# Minibinder design review: angiotensin-converting enzyme 2

The target is listed as angiotensin-converting enzyme 2 from Pentapetalae.

Target sequence, possibly a single domain: MTRQTMICGTAVVLLVHRLIEECLIFNMSKEECMEALSKHANIMPAITSTVWCELEKENKDFFEAYKNTRKEHQTQMVSSSSQKVIPP

Starting binder sequence: PSRMEQGRLGFLKDLGASPAERRRIRREFRREAVPDMRLVIAAQRGVSVSDVSDAEAMSVIRAIFGEP

Co-folded model of the target and the binder:
Amino acid sequence: MTRQTMICGTAVVLLVHRLIEECLIFNMSKEECMEALSKHANIMPAITSTVWCELEKENKDFFEAYKNTRKEHQTQMVSSSSQKVIPP
Amino acid sequence: PSRMEQGRLGFLKDLGASPAERRRIRREFRREAVPDMRLVIAAQRGVSVSDVSDAEAMSVIRAIFGEP
Repeated sequence: MTRQTMICGTAVVLLVHRLIEECLIFNMSKEECMEALSKHANIMPAITSTVWCELEKENKDFFEAYKNTRKEHQTQMVSSSSQKVIPP
Repeated sequence: PSRMEQGRLGFLKDLGASPAERRRIRREFRREAVPDMRLVIAAQRGVSVSDVSDAEAMSVIRAIFGEP
């Protein structure tokens, strides 16, 4: 195992963790965060997903509320079979 | 007030942060991310970290969040 390979793996995890914290401030979804880090920083979406899930375990109450806010917003925009219908 | 301001962003307000302080905290987070971003970029390109500038790393971070 090379010294650079070990440093890169640690740096990626720490970087993704910091970036996700800021993504949450920008009200980004998990998928939006994965896309942005992949597109601009060339980070594998699987890495971002793994770190996001770890943050969810550490902050379950925050992420449950965060996901409910995101789902409520999407339900208002897409009313295919919901009882909440928002006329255009 | 909007629901978004009273919801999850309330976590930042519980830390006692004003809007101006939140902007400063975000700048500090980005600055602390620069060394790790340089290492990641260098590894992706197969070059030494000395070949990746702080300015380039910061530019990538800002692009992620749509900032100049």

All structures and changes in binding described here are computational predictions, not experimental observations.

## Trial 1: F65I

F65I, in the binder's second helix, ranks about the same as the starting design, which remains the incumbent. The phenylalanine ring lies against target L19, E22, C23, F26 and M28, whereas the smaller isoleucine reaches only E22 and F26. New contacts elsewhere may offset the loss: binder L9, M37 and V60 meet target F62, L19 and H40, respectively.

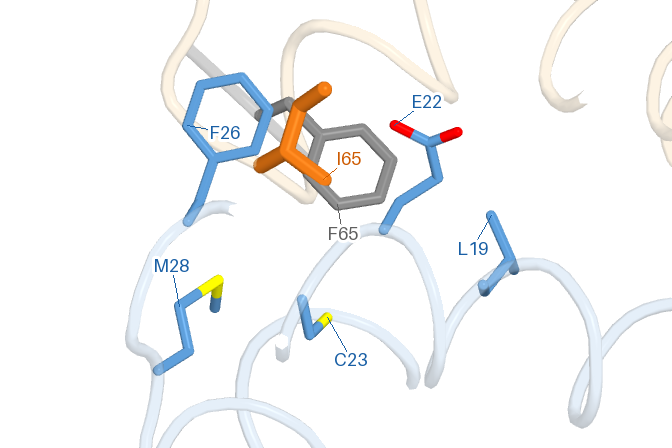
F65I beside target L19, E22, C23, F26 and M28, with the old side chain in gray, the new one in orange and target residues in blue. Throughout, dashed lines are the polar contacts of just the one model drawn; some don't hold up in repeat predictions, and the text doesn't count them.

## Trial 2: D36L

D36L, in the first helix, ranks better and becomes the incumbent. Aspartate places a charge against the nonpolar target L15, while leucine spans A11, L14 and L15. The binder also repositions, bringing its F29 against target R18 and L19. The likely benefit is that a hydrophobic side chain now covers a hydrophobic stretch of helix, without the cost of stripping water from a carboxylate.

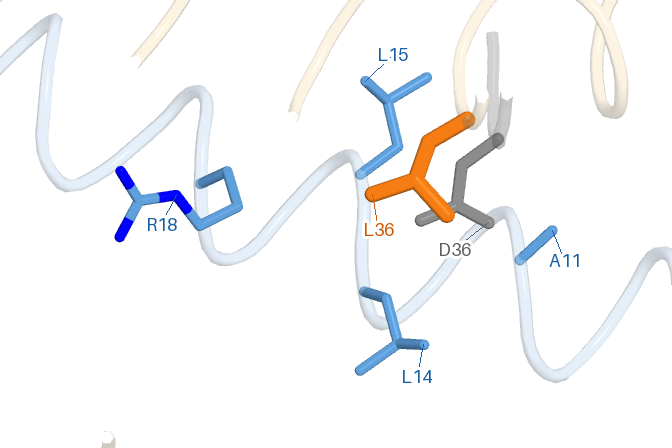
D36L with target A11, L14, L15 and R18.

## Trial 3: F29N

With F29N, in the first helix, the ranking is essentially unchanged and the incumbent stays. The ring's contacts with target R18, L19 and E22 give way to a hydrogen bond with E21. As the binder moves, its R22 and I25 reach target I25, so the lost aromatic surface appears to be compensated.

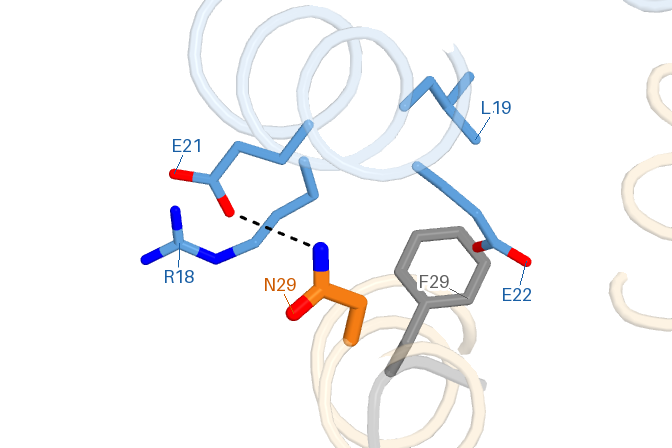
F29N among target R18, L19, E21 and E22.

## Trial 4: R8L, R22W and M37Q

Together, R8L, R22W and M37Q rank far worse and are dropped. In the incumbent, loop residue R8 rests against target N59; in the first helix, R22 grazes target I25 and M37 contacts target L15 and A41. The variant cannot be placed reliably, so its contacts are unknown. A polar glutamine may suit the nonpolar surroundings of position 37 poorly, but this trial does not separate the replacements.

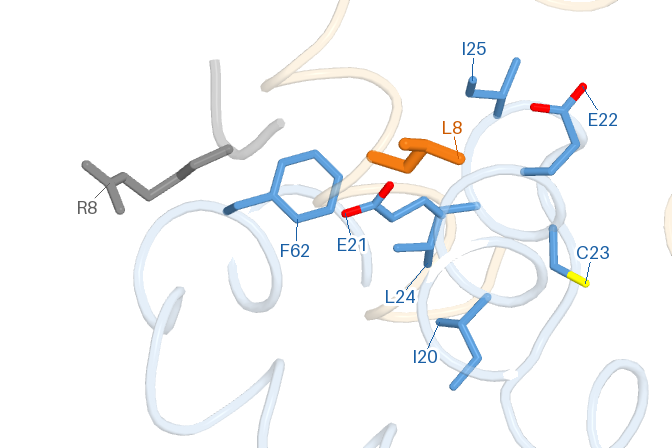
R8L, with the variant overlaid on the incumbent's pose, and target residues I20 through I25 and F62.

## Trial 5: R26L

R26L, in the first helix, ranks level with the incumbent and is not kept. Arginine only brushes target E22 and F26, while leucine settles against both and against I25. The binder shifts, however, and its F29 trades target R18 and L19 for E21 and I25. Closer local packing brings no net predicted gain.

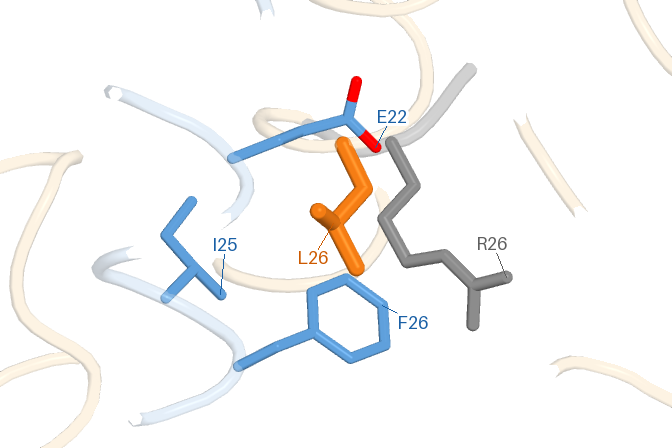
R26L facing target E22, I25 and F26.

## Trial 6: V60N

The second-helix replacement V60N leaves the ranking much as it was, and valine stays. Valine contacts target H40 and A41, whereas asparagine keeps only a glancing contact with H40. Binder E32 and E67 gain packing against target R18 and F26, respectively. Either these compensate or position 60 contributes little.

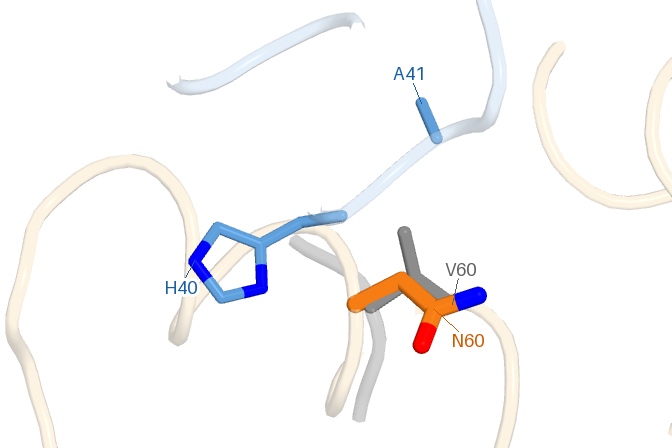
V60N next to target H40 and A41.

## Trial 7: F65V

F65V ranks on a par with the incumbent, which is retained. Valine loses target L19 but still reaches E22, C23, F26 and M28 in an adjusted pose, and binder L9 picks up target N59 and F62. Taken with F65I, this suggests that the patch accepts an aliphatic side chain in place of a ring.

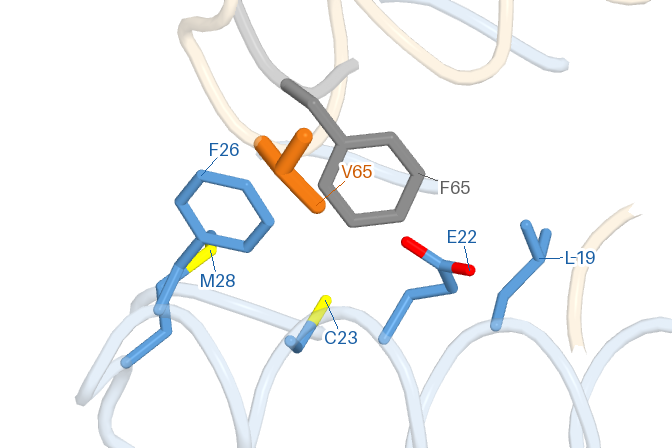
F65V with target L19, E22, C23, F26 and M28.

## Trial 8: A63R

A63R, in the second helix, makes no appreciable difference to the ranking and is not carried forward. Both residues lie against target H40 and form a backbone hydrogen bond with it, so the longer side chain seems to add little. A salt bridge appears between binder R26 and target E22 without lifting the design.

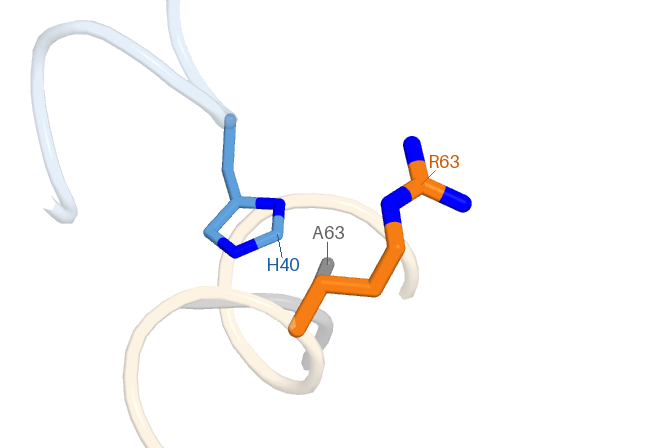
A63R beside target H40.

## Trial 9: F29H, V40M and F65W

The combination of F29H, V40M and F65W ranks far worse, so the incumbent stands. Histidine keeps target R18 and hydrogen-bonds to E21, but loses L19 and E22. Methionine, in the first helix, exchanges target A11 for I7 and I43, and tryptophan loses target M28. The binder moves, separating its L39 and A43 from target A11 and C8. Extra bulk may be lifting the first helix away, though no single replacement can be blamed.

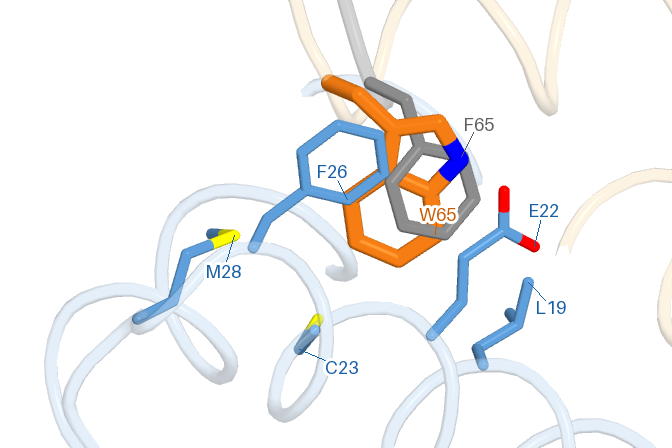
F65W among target L19, E22, C23, F26 and M28.

## Trial 10: M37F

M37F ranks far worse, and methionine is retained. The ring keeps target L15 and A41 and even adds L19, but binder L36 and L39 both lose target A11, and binder I64 loses target A36. A rigid ring probably fits less well than flexible methionine, gaining local contact at its neighbors' expense.

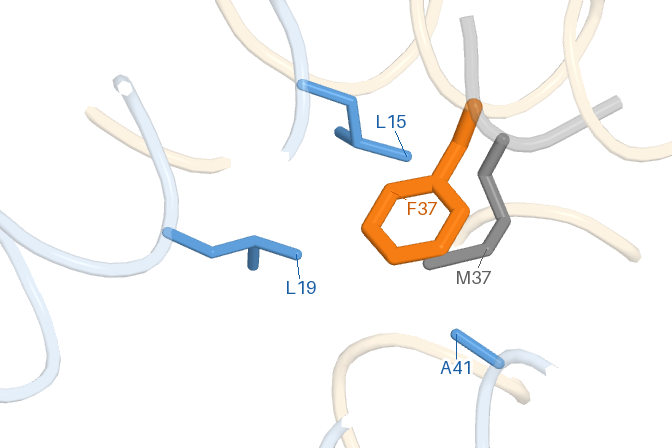
M37F with target L15, L19 and A41.

## Trial 11: F11L, Q44R and V60I

A variant carrying F11L, Q44R and V60I ranks about the same and does not displace the incumbent. In the binder's loop, F11 contacts target E21, L24 and F62, while leucine meets Y66 instead. At the end of the first helix, arginine preserves glutamine's hydrogen bonds to the backbone of target A41 and N42 and adds packing against N42. Isoleucine, like valine, touches target H40 and A41. Both helical replacements thus conserve existing interactions, which may explain the tie.

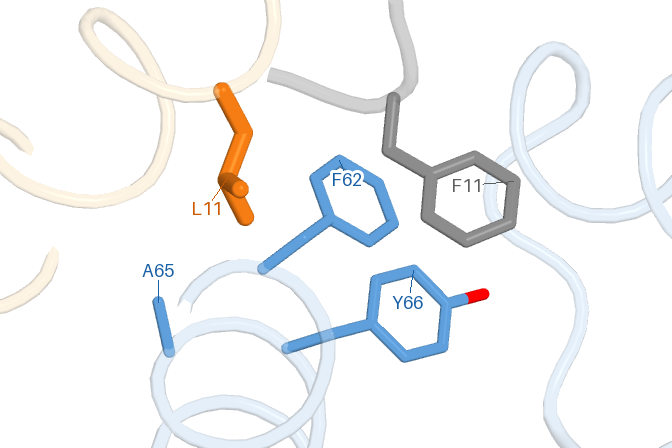
F11L, with the previous binder overlaid on the new pose, and target F62, A65 and Y66.

## Trial 12: M37R

With M37R the design ranks far worse, and the replacement is discarded. Methionine sits against target L15 and A41, but the arginine variant yields no dependable bound arrangement. Burying a charge among nonpolar residues is a plausible cause. Alongside M37F, this suggests that the site is selective for both shape and polarity.

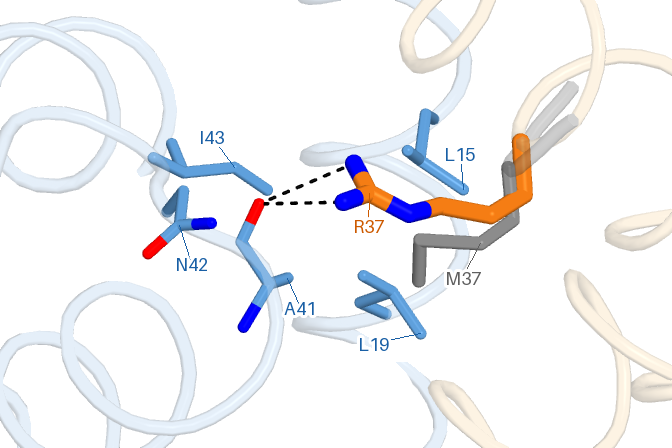
M37R with target L15, L19, A41, N42 and I43.

## Trial 13: F11L

On its own, F11L ranks even with the incumbent and is not adopted. The ring's contacts with target E21, L24 and F62 disappear, and leucine finds no consistent partner. Binder R8 forms a salt bridge with target E21, perhaps making up the difference. In this background the ring appears dispensable.

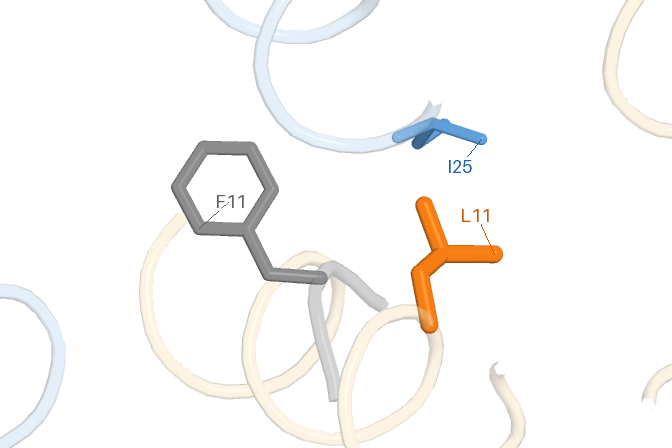
F11L and target I25, with the previous binder superimposed on the new pose.

## Trial 14: L36Y, V40L and V60Y

L36Y, V40L and V60Y together rank worse, leaving the incumbent in place. Binder Y36 retains target A11, L14 and L15. Binder L40 keeps target L15 but gives up A11 and V12 for I43, and binder Y60 only skims target H40 and A41. The pose changes, drawing binder F29 off target R18 and L19. Every replacement adds bulk, so crowding is a reasonable inference, although their individual effects are unresolved.

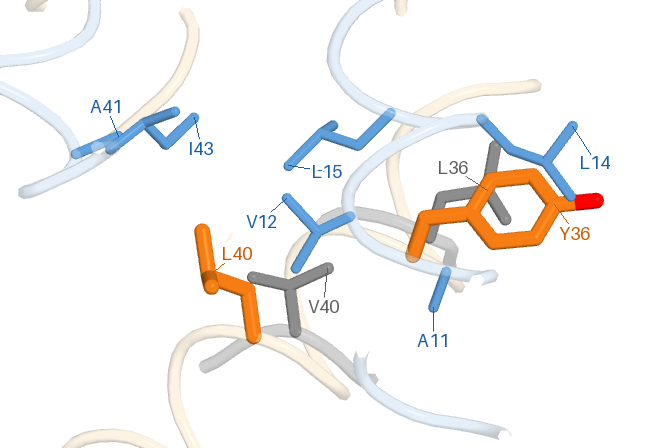
L36Y and V40L with target A11, V12, L14, L15, A41 and I43.

## Trial 15: R8K, F29L and E32H

The combination of R8K, F29L and E32H ranks far better and becomes the incumbent. Binder position 8 exchanges contact with target N59 for a backbone hydrogen bond to H17. Binder L29 keeps target R18 and E22 and swaps L19 for E21. In the first helix, H32 rests against target R18, where glutamate formed a salt bridge.

The binder also settles differently, with its L9 gaining contacts to target E21 and L55 and a backbone hydrogen bond to N59. Better seating of the loop may outweigh the lost salt bridge, since exposed ion pairs often contribute little. The credit belongs to the replacements as a set.

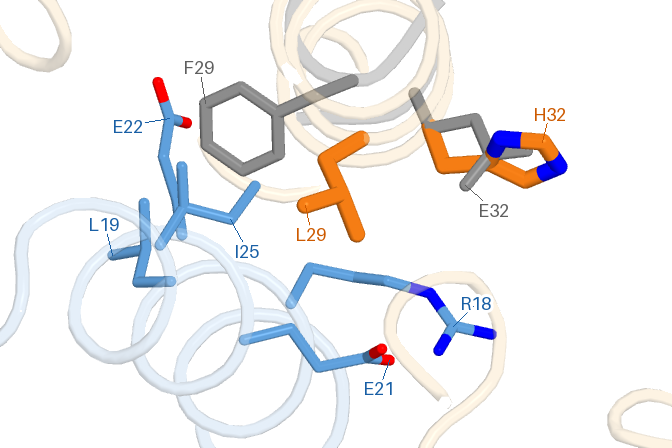
F29L and E32H with target R18, L19, E21, E22 and I25.

## Trial 16: R30E

R30E, in the first helix, ranks far worse than the new incumbent and is dropped. Arginine lies against target E22 and forms a salt bridge with it, whereas the glutamate variant has no trustworthy placement. Reversing the charge probably turns attraction into repulsion.

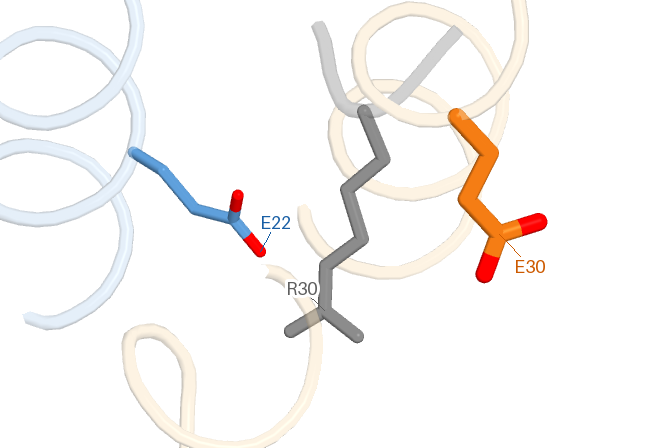
R30E and target E22, with the variant overlaid on the incumbent's pose.

## Trial 17: K13E, L29R and F65R

Combining K13E, L29R and F65R ranks far worse, and the incumbent holds. Loop position 13 loses its faint contact with target F62. Binder R29 only grazes target E22, where leucine covered R18, E21 and E22. Binder R65 gains a salt bridge to target E22 but abandons L19, C23 and M28. In the altered pose, binder F11 loses its backbone hydrogen bond to target E21, and binder L12 and L15 part from target L24 and F62. The new ion pair apparently cannot repay these losses, though the responsible replacement is not isolated.

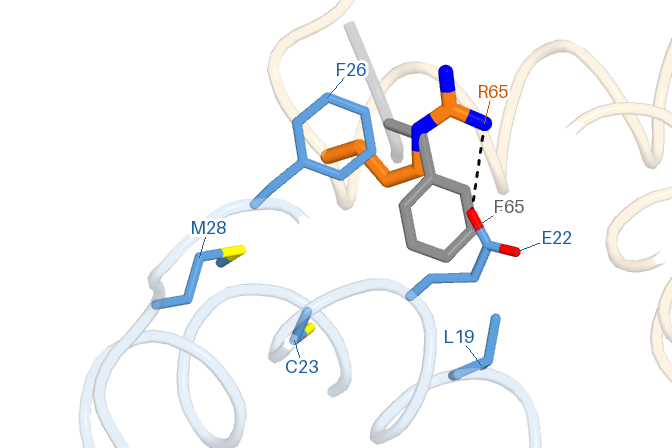
F65R among target L19, E22, C23, F26 and M28.

## The design with R8K, F29L, E32H and D36L

The best design overall is that of trial 15, which carries D36L forward from trial 2. It ranks far better than the start, and its interface is predicted with confidence.

Final binder sequence: PSRMEQGKLGFLKDLGASPAERRRIRRELRRHAVPLMRLVIAAQRGVSVSDVSDAEAMSVIRAIFGEP

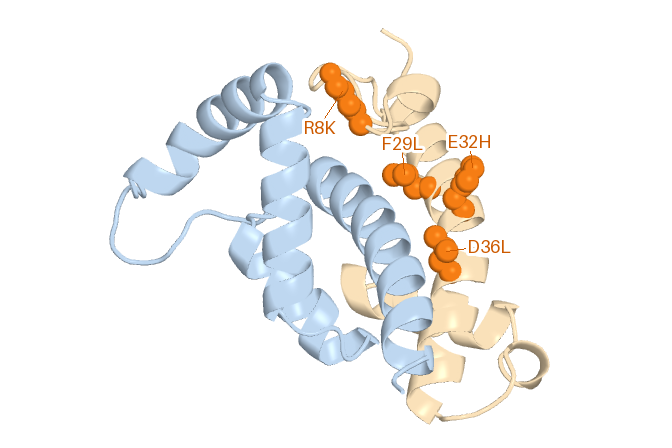
The whole final complex, with the target in pale blue, the binder in pale orange and side chains that differ from the start as orange spheres.

## What this target wants from a binder

The predictions favor moderately sized nonpolar side chains along the binder's first helix, where L36, M37, L39, V40 and A43 cover target C8, A11, V12, L14, L15 and A41. Leucine is preferred to aspartate at 36, and methionine is strongly preferred to phenylalanine or arginine at 37. Valine is the safer choice at 40, although larger residues there rank worse only in combinations and are untested alone.

Near target E22, the predictions favor arginine over glutamate at binder position 30, and binder R26 supplies another salt bridge. K8, L29 and H32 are best kept together. With them, the binder's loop forms backbone hydrogen bonds to target H17, E21 and N59, while its L9, L12 and L15 gather around target F62.

In the second helix, binder I64 and F65 cover a largely nonpolar patch around target L19, F26 and L37. Position 65 tolerates smaller hydrophobic residues, and positions 11, 26, 44, 60 and 63 also show latitude, though all of this tolerance is seen before the loop reseats.

The predictions argue against a charge or phenyl ring at 37, an acid at 30, enlarging several interface residues at once, and combining K13E with arginines at 29 and 65.